# Fitting a nanobody to a mixed surface on THEM4

How can one binder satisfy a surface where acidic, basic and nonpolar groups lie side by side? This site on the acyl-coenzyme A thioesterase THEM4, from Bacillota, poses that problem: covering its hydrocarbon also takes water away from neighboring polar groups, which then need new partners. All structures here are modeled, so read every effect on binding as a prediction, not a measurement.

Target sequence: MEYRITKVQNSAADCFVCGVENESGLKARFYELEDGSLGALVTFQPIHQSYPGRVHGGAITALLDEAIGRAVQIPEPDSWGVTGDLEIKFKQPVPYGVPLRLHCRLIQNKRLLFSGEGRLYLPDGTLAAVATARYRKLALSQIAEFSPDGRDWSPHPREDDPETLDLPPWA

Starting nanobody: QLQLVESGGGLVQAGGSMRLSCAASGFNEDMLVGWHRQAPGKQRELVAKINGDSTYYDDSVKGRFTISRDNTKNTVYLQMNSLKVEDTAVYYCAAIEYSETGATLYWGQGTQVTVSS

Numbering runs sequentially along each chain and follows no antibody scheme. The nanobody's three variable loops are CDR1, CDR2 and CDR3.

At the start, binder L32 rests against target I74 and P75, while binder K49 forms a salt bridge with target E32. Binder I96, Y98, L105 and W107 cover the target stretch from E34 to G36, and framework residues reach target R4 and T6. Each mutant is made from the running best, initially this design, and compared with it.

## The CDR3 tip and CDR1

Problem: What follows from S to V at position 99 and T to D at position 101, both in the binder's CDR3?

Solution: Predicted affinity decreases sharply. The original residues only graze the target, binder S99 at target I107 and binder T101 at target R105. The mutant cannot be placed reliably, and those light contacts do not explain so large a loss.

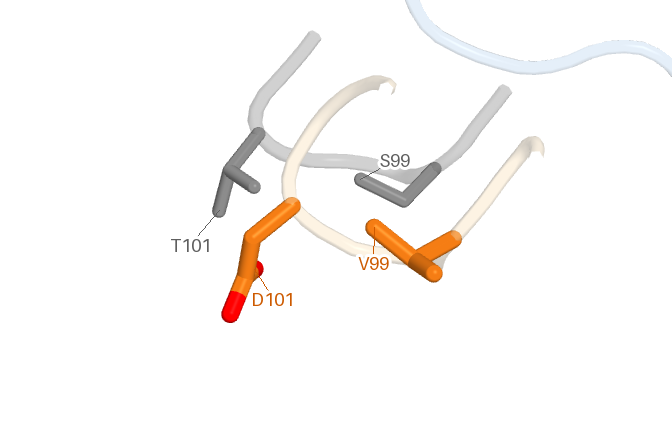
S to V at 99 and T to D at 101 on the earlier pose, with old side chains gray, new ones orange and no target residue (blue in other close-ups) near enough to draw. Each close-up shows one of several predicted models, with close polar atoms joined by dashes; the text follows the consensus of the predictions, so the two can differ.

Problem: How does the binder fare with L to M at position 32, in CDR1, and S to M at position 99?

Solution: The calculation strongly disfavors it. Binder L32 lies against target I74 and P75, whereas the mutant has no dependable bound arrangement. Flexible methionine may fit that patch less snugly than branched leucine, but either replacement could be responsible.

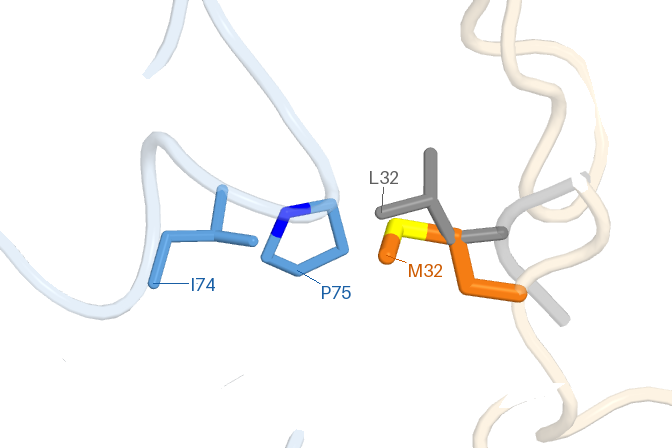
L to M at position 32, beside target I74 and P75.

## CDR2 and the target loop around P75

Problem: What is the effect of Y to D at position 56, in CDR2, with E to N at position 100, in CDR3?

Solution: Computed binding goes up greatly, and both replacements enter the running best. Binder Y56 leans on target K7; aspartate instead forms a salt bridge with that lysine and contacts target P77. Binder position 100 gives up a hydrogen bond to target Q108, only brushing it and target I107. The new charge pair is the likelier source of the gain, though it is not tested alone.

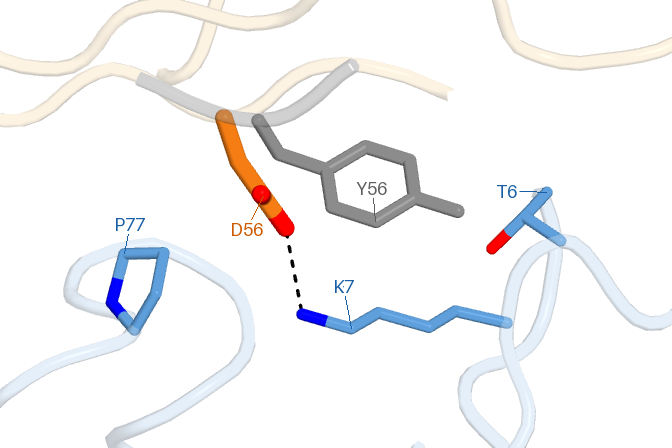
Y to D at position 56, with target T6, K7 and P77.

Problem: Within CDR2, what comes of N to Q at position 51 and T to V at position 55?

Solution: This mutant is far inferior by the score. In the running best, binder N51 sits against target P75 and binder T55 skims target P77. No trustworthy complex emerges afterward, so the longer amide and the lost hydroxyl cannot be judged separately.

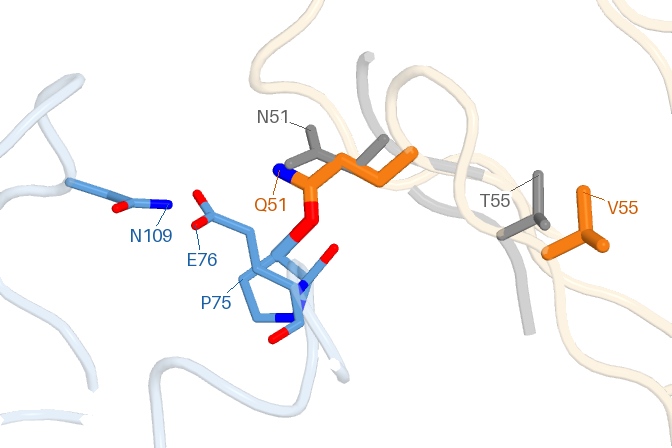
N to Q at 51 and T to V at 55, near target P75, E76 and N109.

Problem: What comes of N to Y at position 51 and G to R at position 52, in the same loop?

Solution: Predicted affinity increases, and this becomes the running best. Binder Y51 extends the packing from target P75 to E76 and hydrogen-bonds to target N109. Where glycine has no lasting contact, binder R52 bonds to the backbone of target N109, although it approaches the positive target K137. Together, the added contacts appear to outweigh that repulsion.

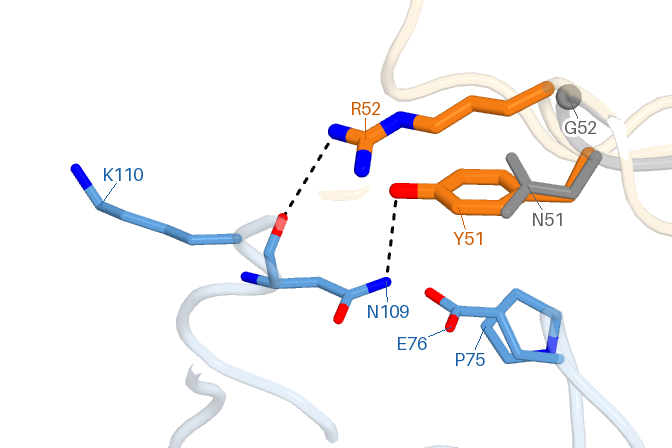
N to Y at 51 and G to R at 52, with target P75, E76, N109 and K110.

Problem: How does S to Y at position 54, in CDR2, compare?

Solution: Computed binding is essentially unchanged, so serine stays. Binder S54 lightly meets target P75, E76 and P77. Tyrosine lies against the last two and hydrogen-bonds to target S79, but the cost of accommodating its ring may cancel those gains.

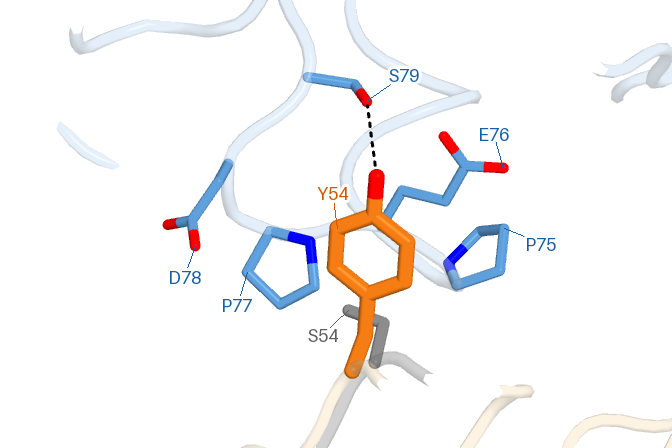
S to Y at position 54, along target residues P75 through S79.

Problem: What happens with T to I at position 55 and D to Q at position 56, both in CDR2?

Solution: The pair is heavily disfavored by the calculation. Binder I55 loses threonine's faint contact with target P77. Binder Q56 still meets that proline and bonds to the backbone of target I74, but the salt bridge to target K7 is gone. The nanobody shifts, separating its L32 from target I74 and its Q43 from target R4. This suggests that the aspartate helps hold the wider interface in register.

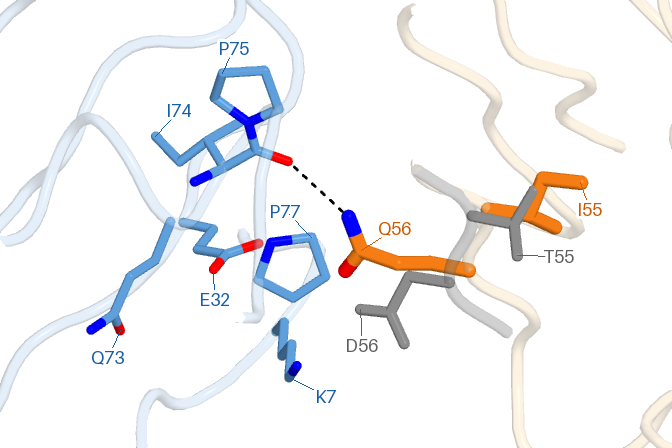
T to I at 55 and D to Q at 56, with target residues including K7, I74 and P77.

Problem: What does S to F at binder position 54 do?

Solution: Predicted affinity decreases steeply. Serine's light contact with the target loop gives way to a complex too uncertain to interpret. Phenylalanine lacks only the hydroxyl of the tolerated tyrosine, so a ring here may need the hydrogen bond to target S79 to pay for its bulk.

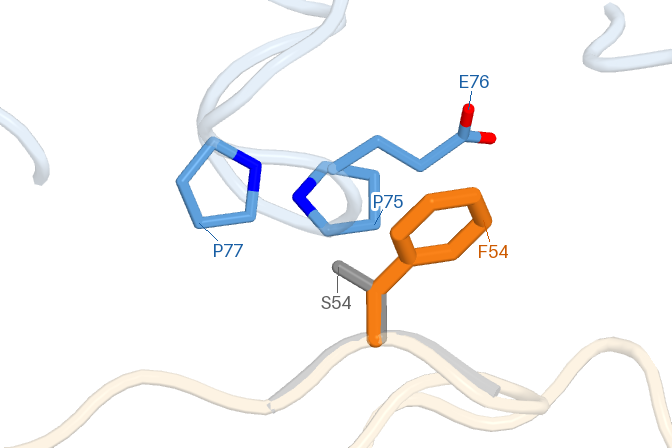
S to F at position 54, overlaid on the earlier pose beside target P75, E76 and P77.

## The packing surfaces of CDR2 and CDR3

Problem: Consider Y to I at position 51, in CDR2, with I to E at position 96, in CDR3. Which way does the prediction move?

Solution: Computed binding goes far down. The mutant, which has no reliable placement, lacks the tyrosine that engages target P75, E76 and N109 and the isoleucine that covers target D35 and G36. A glutamate near target D35 could also be repelled, but this pair does not isolate that effect.

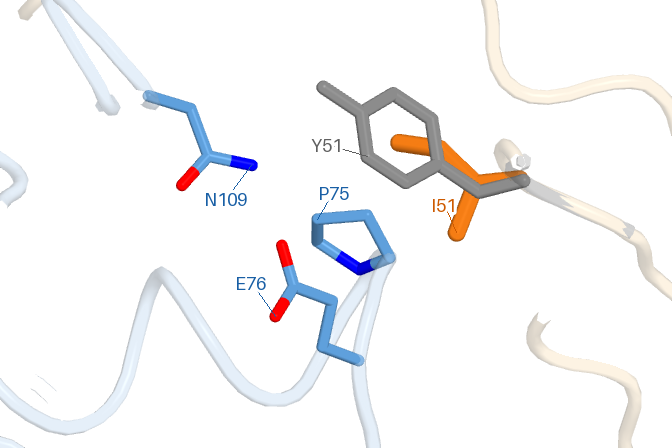
Y to I at position 51, set on the earlier pose with target P75, E76 and N109.

Problem: How do S to R at position 54, in CDR2, and Y to W at position 98, in CDR3, fare together?

Solution: They are much inferior by the score. Binder S54 only skirts the target loop, but binder Y98 bonds to the backbone of target G36 and fits against target G36, P75 and L106. The mutant's contacts are unresolved. Tryptophan is larger and lacks the hydroxyl, which may spoil that fit, though the arginine could also be at fault.

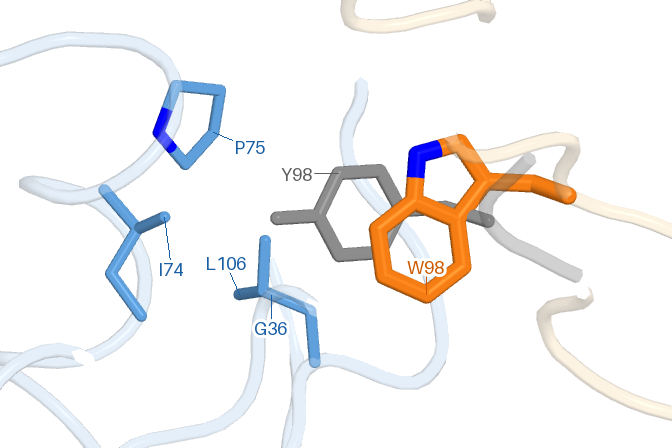
Y to W at position 98, on the earlier pose among target G36, I74, P75 and L106.

Problem: What is the result of Y to H at binder position 51?

Solution: The calculation disfavors it by a wide margin, and no convincing complex forms. Histidine is aromatic but shorter and more polar, so it probably cannot reproduce both tyrosine's packing against target P75 and E76 and its reach to target N109.

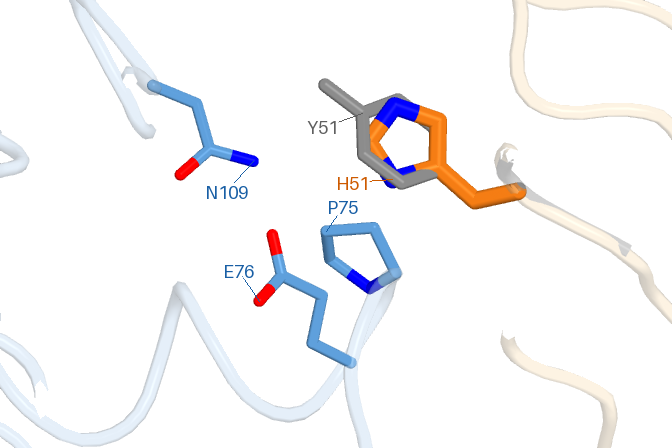
Y to H at position 51, superimposed on the earlier pose near target P75, E76 and N109.

## CDR3 beside target R105

Problem: What follows from G to K at position 102 and A to H at position 103, in CDR3?

Solution: There is a large decrease in predicted affinity. Binder G102 and A103 both brush target R105, and the alanine also grazes target D35. The mutant's position on the target is uncertain. A lysine near the target arginine, or crowding by two larger side chains, could account for this.

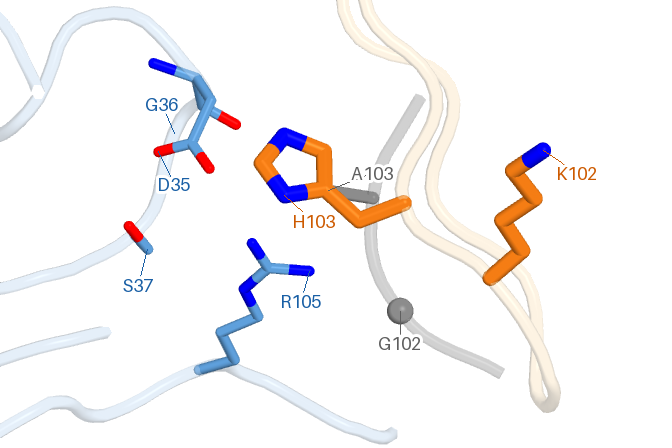
G to K at 102 and A to H at 103, on the earlier pose with target D35, G36, S37 and R105.

Problem: What follows from A to P at binder position 103?

Solution: The mutant is superior by the score, and proline joins the running best. Alanine's glancing contacts with target D35 and R105 give way to firmer packing against target G36 and R105. Proline adds compact hydrocarbon and restricts the backbone, which may also lower the cost of ordering CDR3.

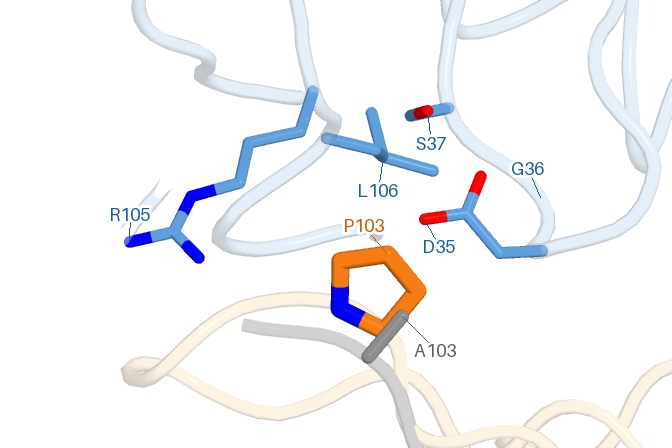
A to P at position 103, with target D35, G36, S37, R105 and L106.

## CDR2 across target E32 and the P75 loop

Problem: How does Y to I at binder position 51 behave on its own?

Solution: Computed binding goes down sharply, with no credible bound arrangement. This replacement therefore does harm even without glutamate at binder position 96. Short, branched isoleucine cannot hydrogen-bond to target N109 through its side chain, and presumably covers target P75 and E76 less well than a flat ring.

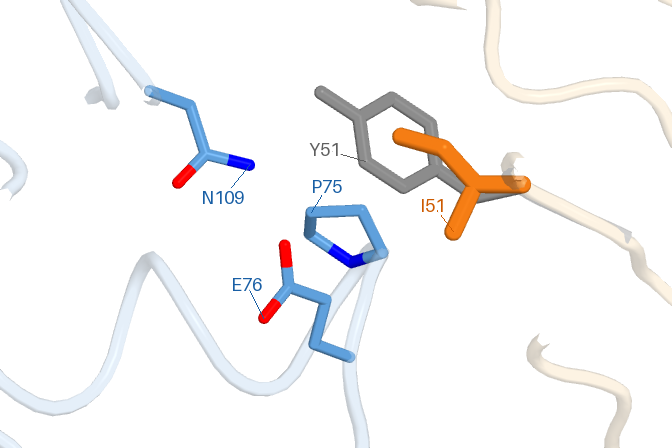
Y to I at position 51, overlaid on the earlier pose beside target P75, E76 and N109.

Problem: What is the effect of K to Y at position 49, in CDR2, with I to K at position 96, in CDR3?

Solution: The calculation strongly disfavors the combination. Binder K49 pairs with target E32 and bonds to the backbone of target I74, while binder I96 covers target D35 and G36. The mutant cannot be positioned with confidence. Losing the salt bridge is a plausible cause, and any attraction of the new lysine to target D35 fails to rescue the pair.

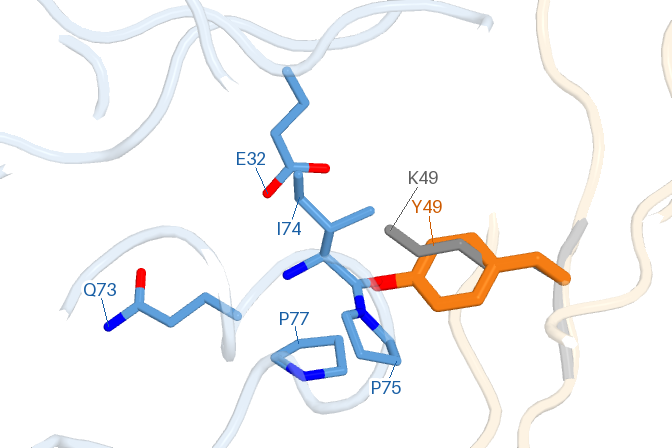
K to Y at position 49, on the earlier pose with target E32, Q73, I74, P75 and P77.

Problem: Where does S to K at binder position 54 rank?

Solution: It is far inferior by the score. Serine lies at the edge of target P75, E76 and P77, yet lysine yields no settled complex despite the nearby acid. Its length may be hard to accommodate, although the contacts do not establish why.

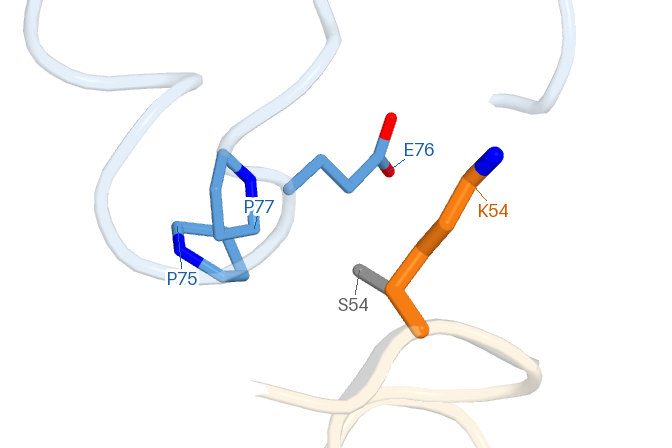
S to K at position 54, placed on the earlier pose by target P75, E76 and P77.

Problem: What happens with K to R at position 49, in CDR2, and G to Y at position 102, in CDR3?

Solution: Predicted affinity decreases greatly. Binder R49 keeps lysine's links to target E32 and I74 and adds packing against the latter, but brings its charge close to target K7. Binder Y102 presses against target R105 and W170, where glycine only skims target R105 through I107. Repulsion, or the loss of glycine's backbone freedom, may outweigh the extra contact.

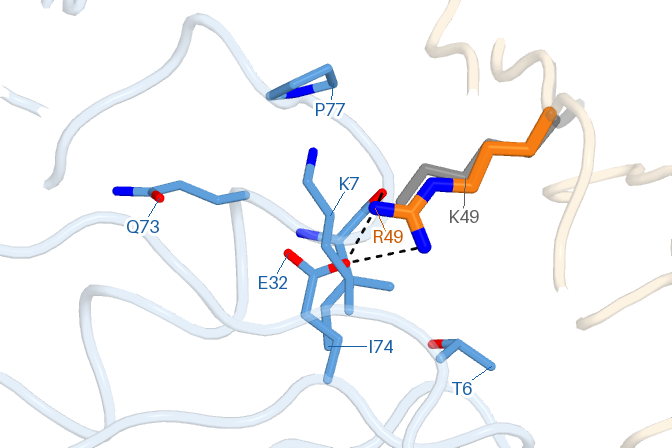
K to R at position 49, with target residues including K7, E32 and I74.

Problem: Within CDR2, how do K to N at position 49 and S to N at position 54 compare?

Solution: Computed binding goes down a long way. Neither asparagine holds a stable contact, so lysine's links to target E32 and I74 vanish along with serine's light touch on the loop. The nanobody moves, parting its R44 from target E34 and R4 and breaking the bond from its Y98 to target G36. Short, neutral asparagine seems unable to replace lysine as an anchor, though both replacements may contribute.

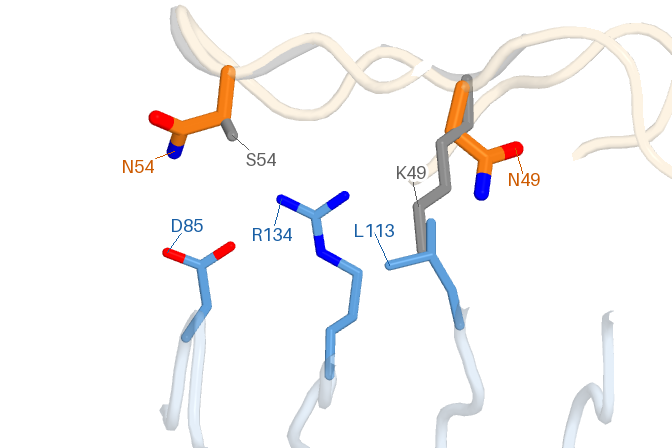
K to N at 49 and S to N at 54, with the old binder laid onto the new pose near target D85, L113 and R134.

## The interface as a whole

The best design overall is the mutant that introduces A to P at position 103. It also carries N to Y at 51, G to R at 52, Y to D at 56 and E to N at 100. Its predicted affinity is far above that of the start, and its interface is modeled with confidence.

Final nanobody: QLQLVESGGGLVQAGGSMRLSCAASGFNEDMLVGWHRQAPGKQRELVAKIYRDSTDYDDSVKGRFTISRDNTKNTVYLQMNSLKVEDTAVYYCAAIEYSNTGPTLYWGQGTQVTVSS

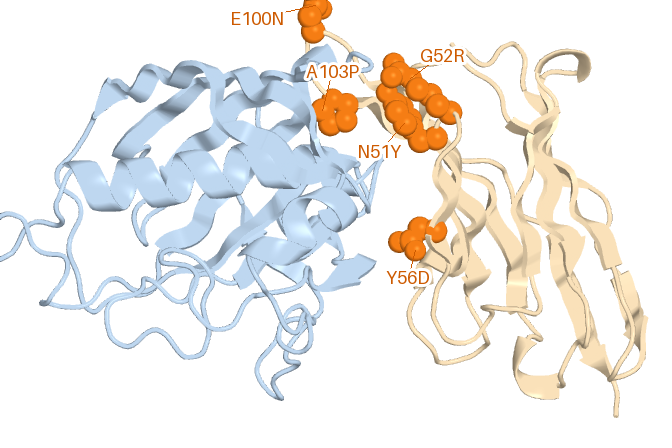
The whole final complex, with the target pale blue, the binder pale orange and side chains that differ from the start as orange spheres.

The predictions favor a binder that surrounds target P75 with leucine at position 32 and tyrosines at 51 and 98, the tyrosines also hydrogen-bonding to target N109 and G36. Around that center they favor matched charges: binder K49 with target E32, and binder D56 with target K7. Binder R52 adds a bond to the target backbone, though it, like D56, enters only as part of a pair.

In CDR3, compact nonpolar side chains suit the target surface around D35, G36 and R105, as supplied by binder I96, P103 and L105. Framework residues Q43, R44, L46 and W107 complete the modeled interface, but no mutant tests them.

The predictions argue against histidine or isoleucine at binder position 51, and against phenylalanine or lysine at 54, where serine is enough. With less certainty, because the evidence comes from paired replacements, they also discourage neutralizing binder D56, replacing its K49, I96 or Y98, and enlarging its S99 or G102. Extra contact alone does not ensure higher computed binding; this site appears to want side chains whose shape, charge and hydrogen bonding all fit their neighbors.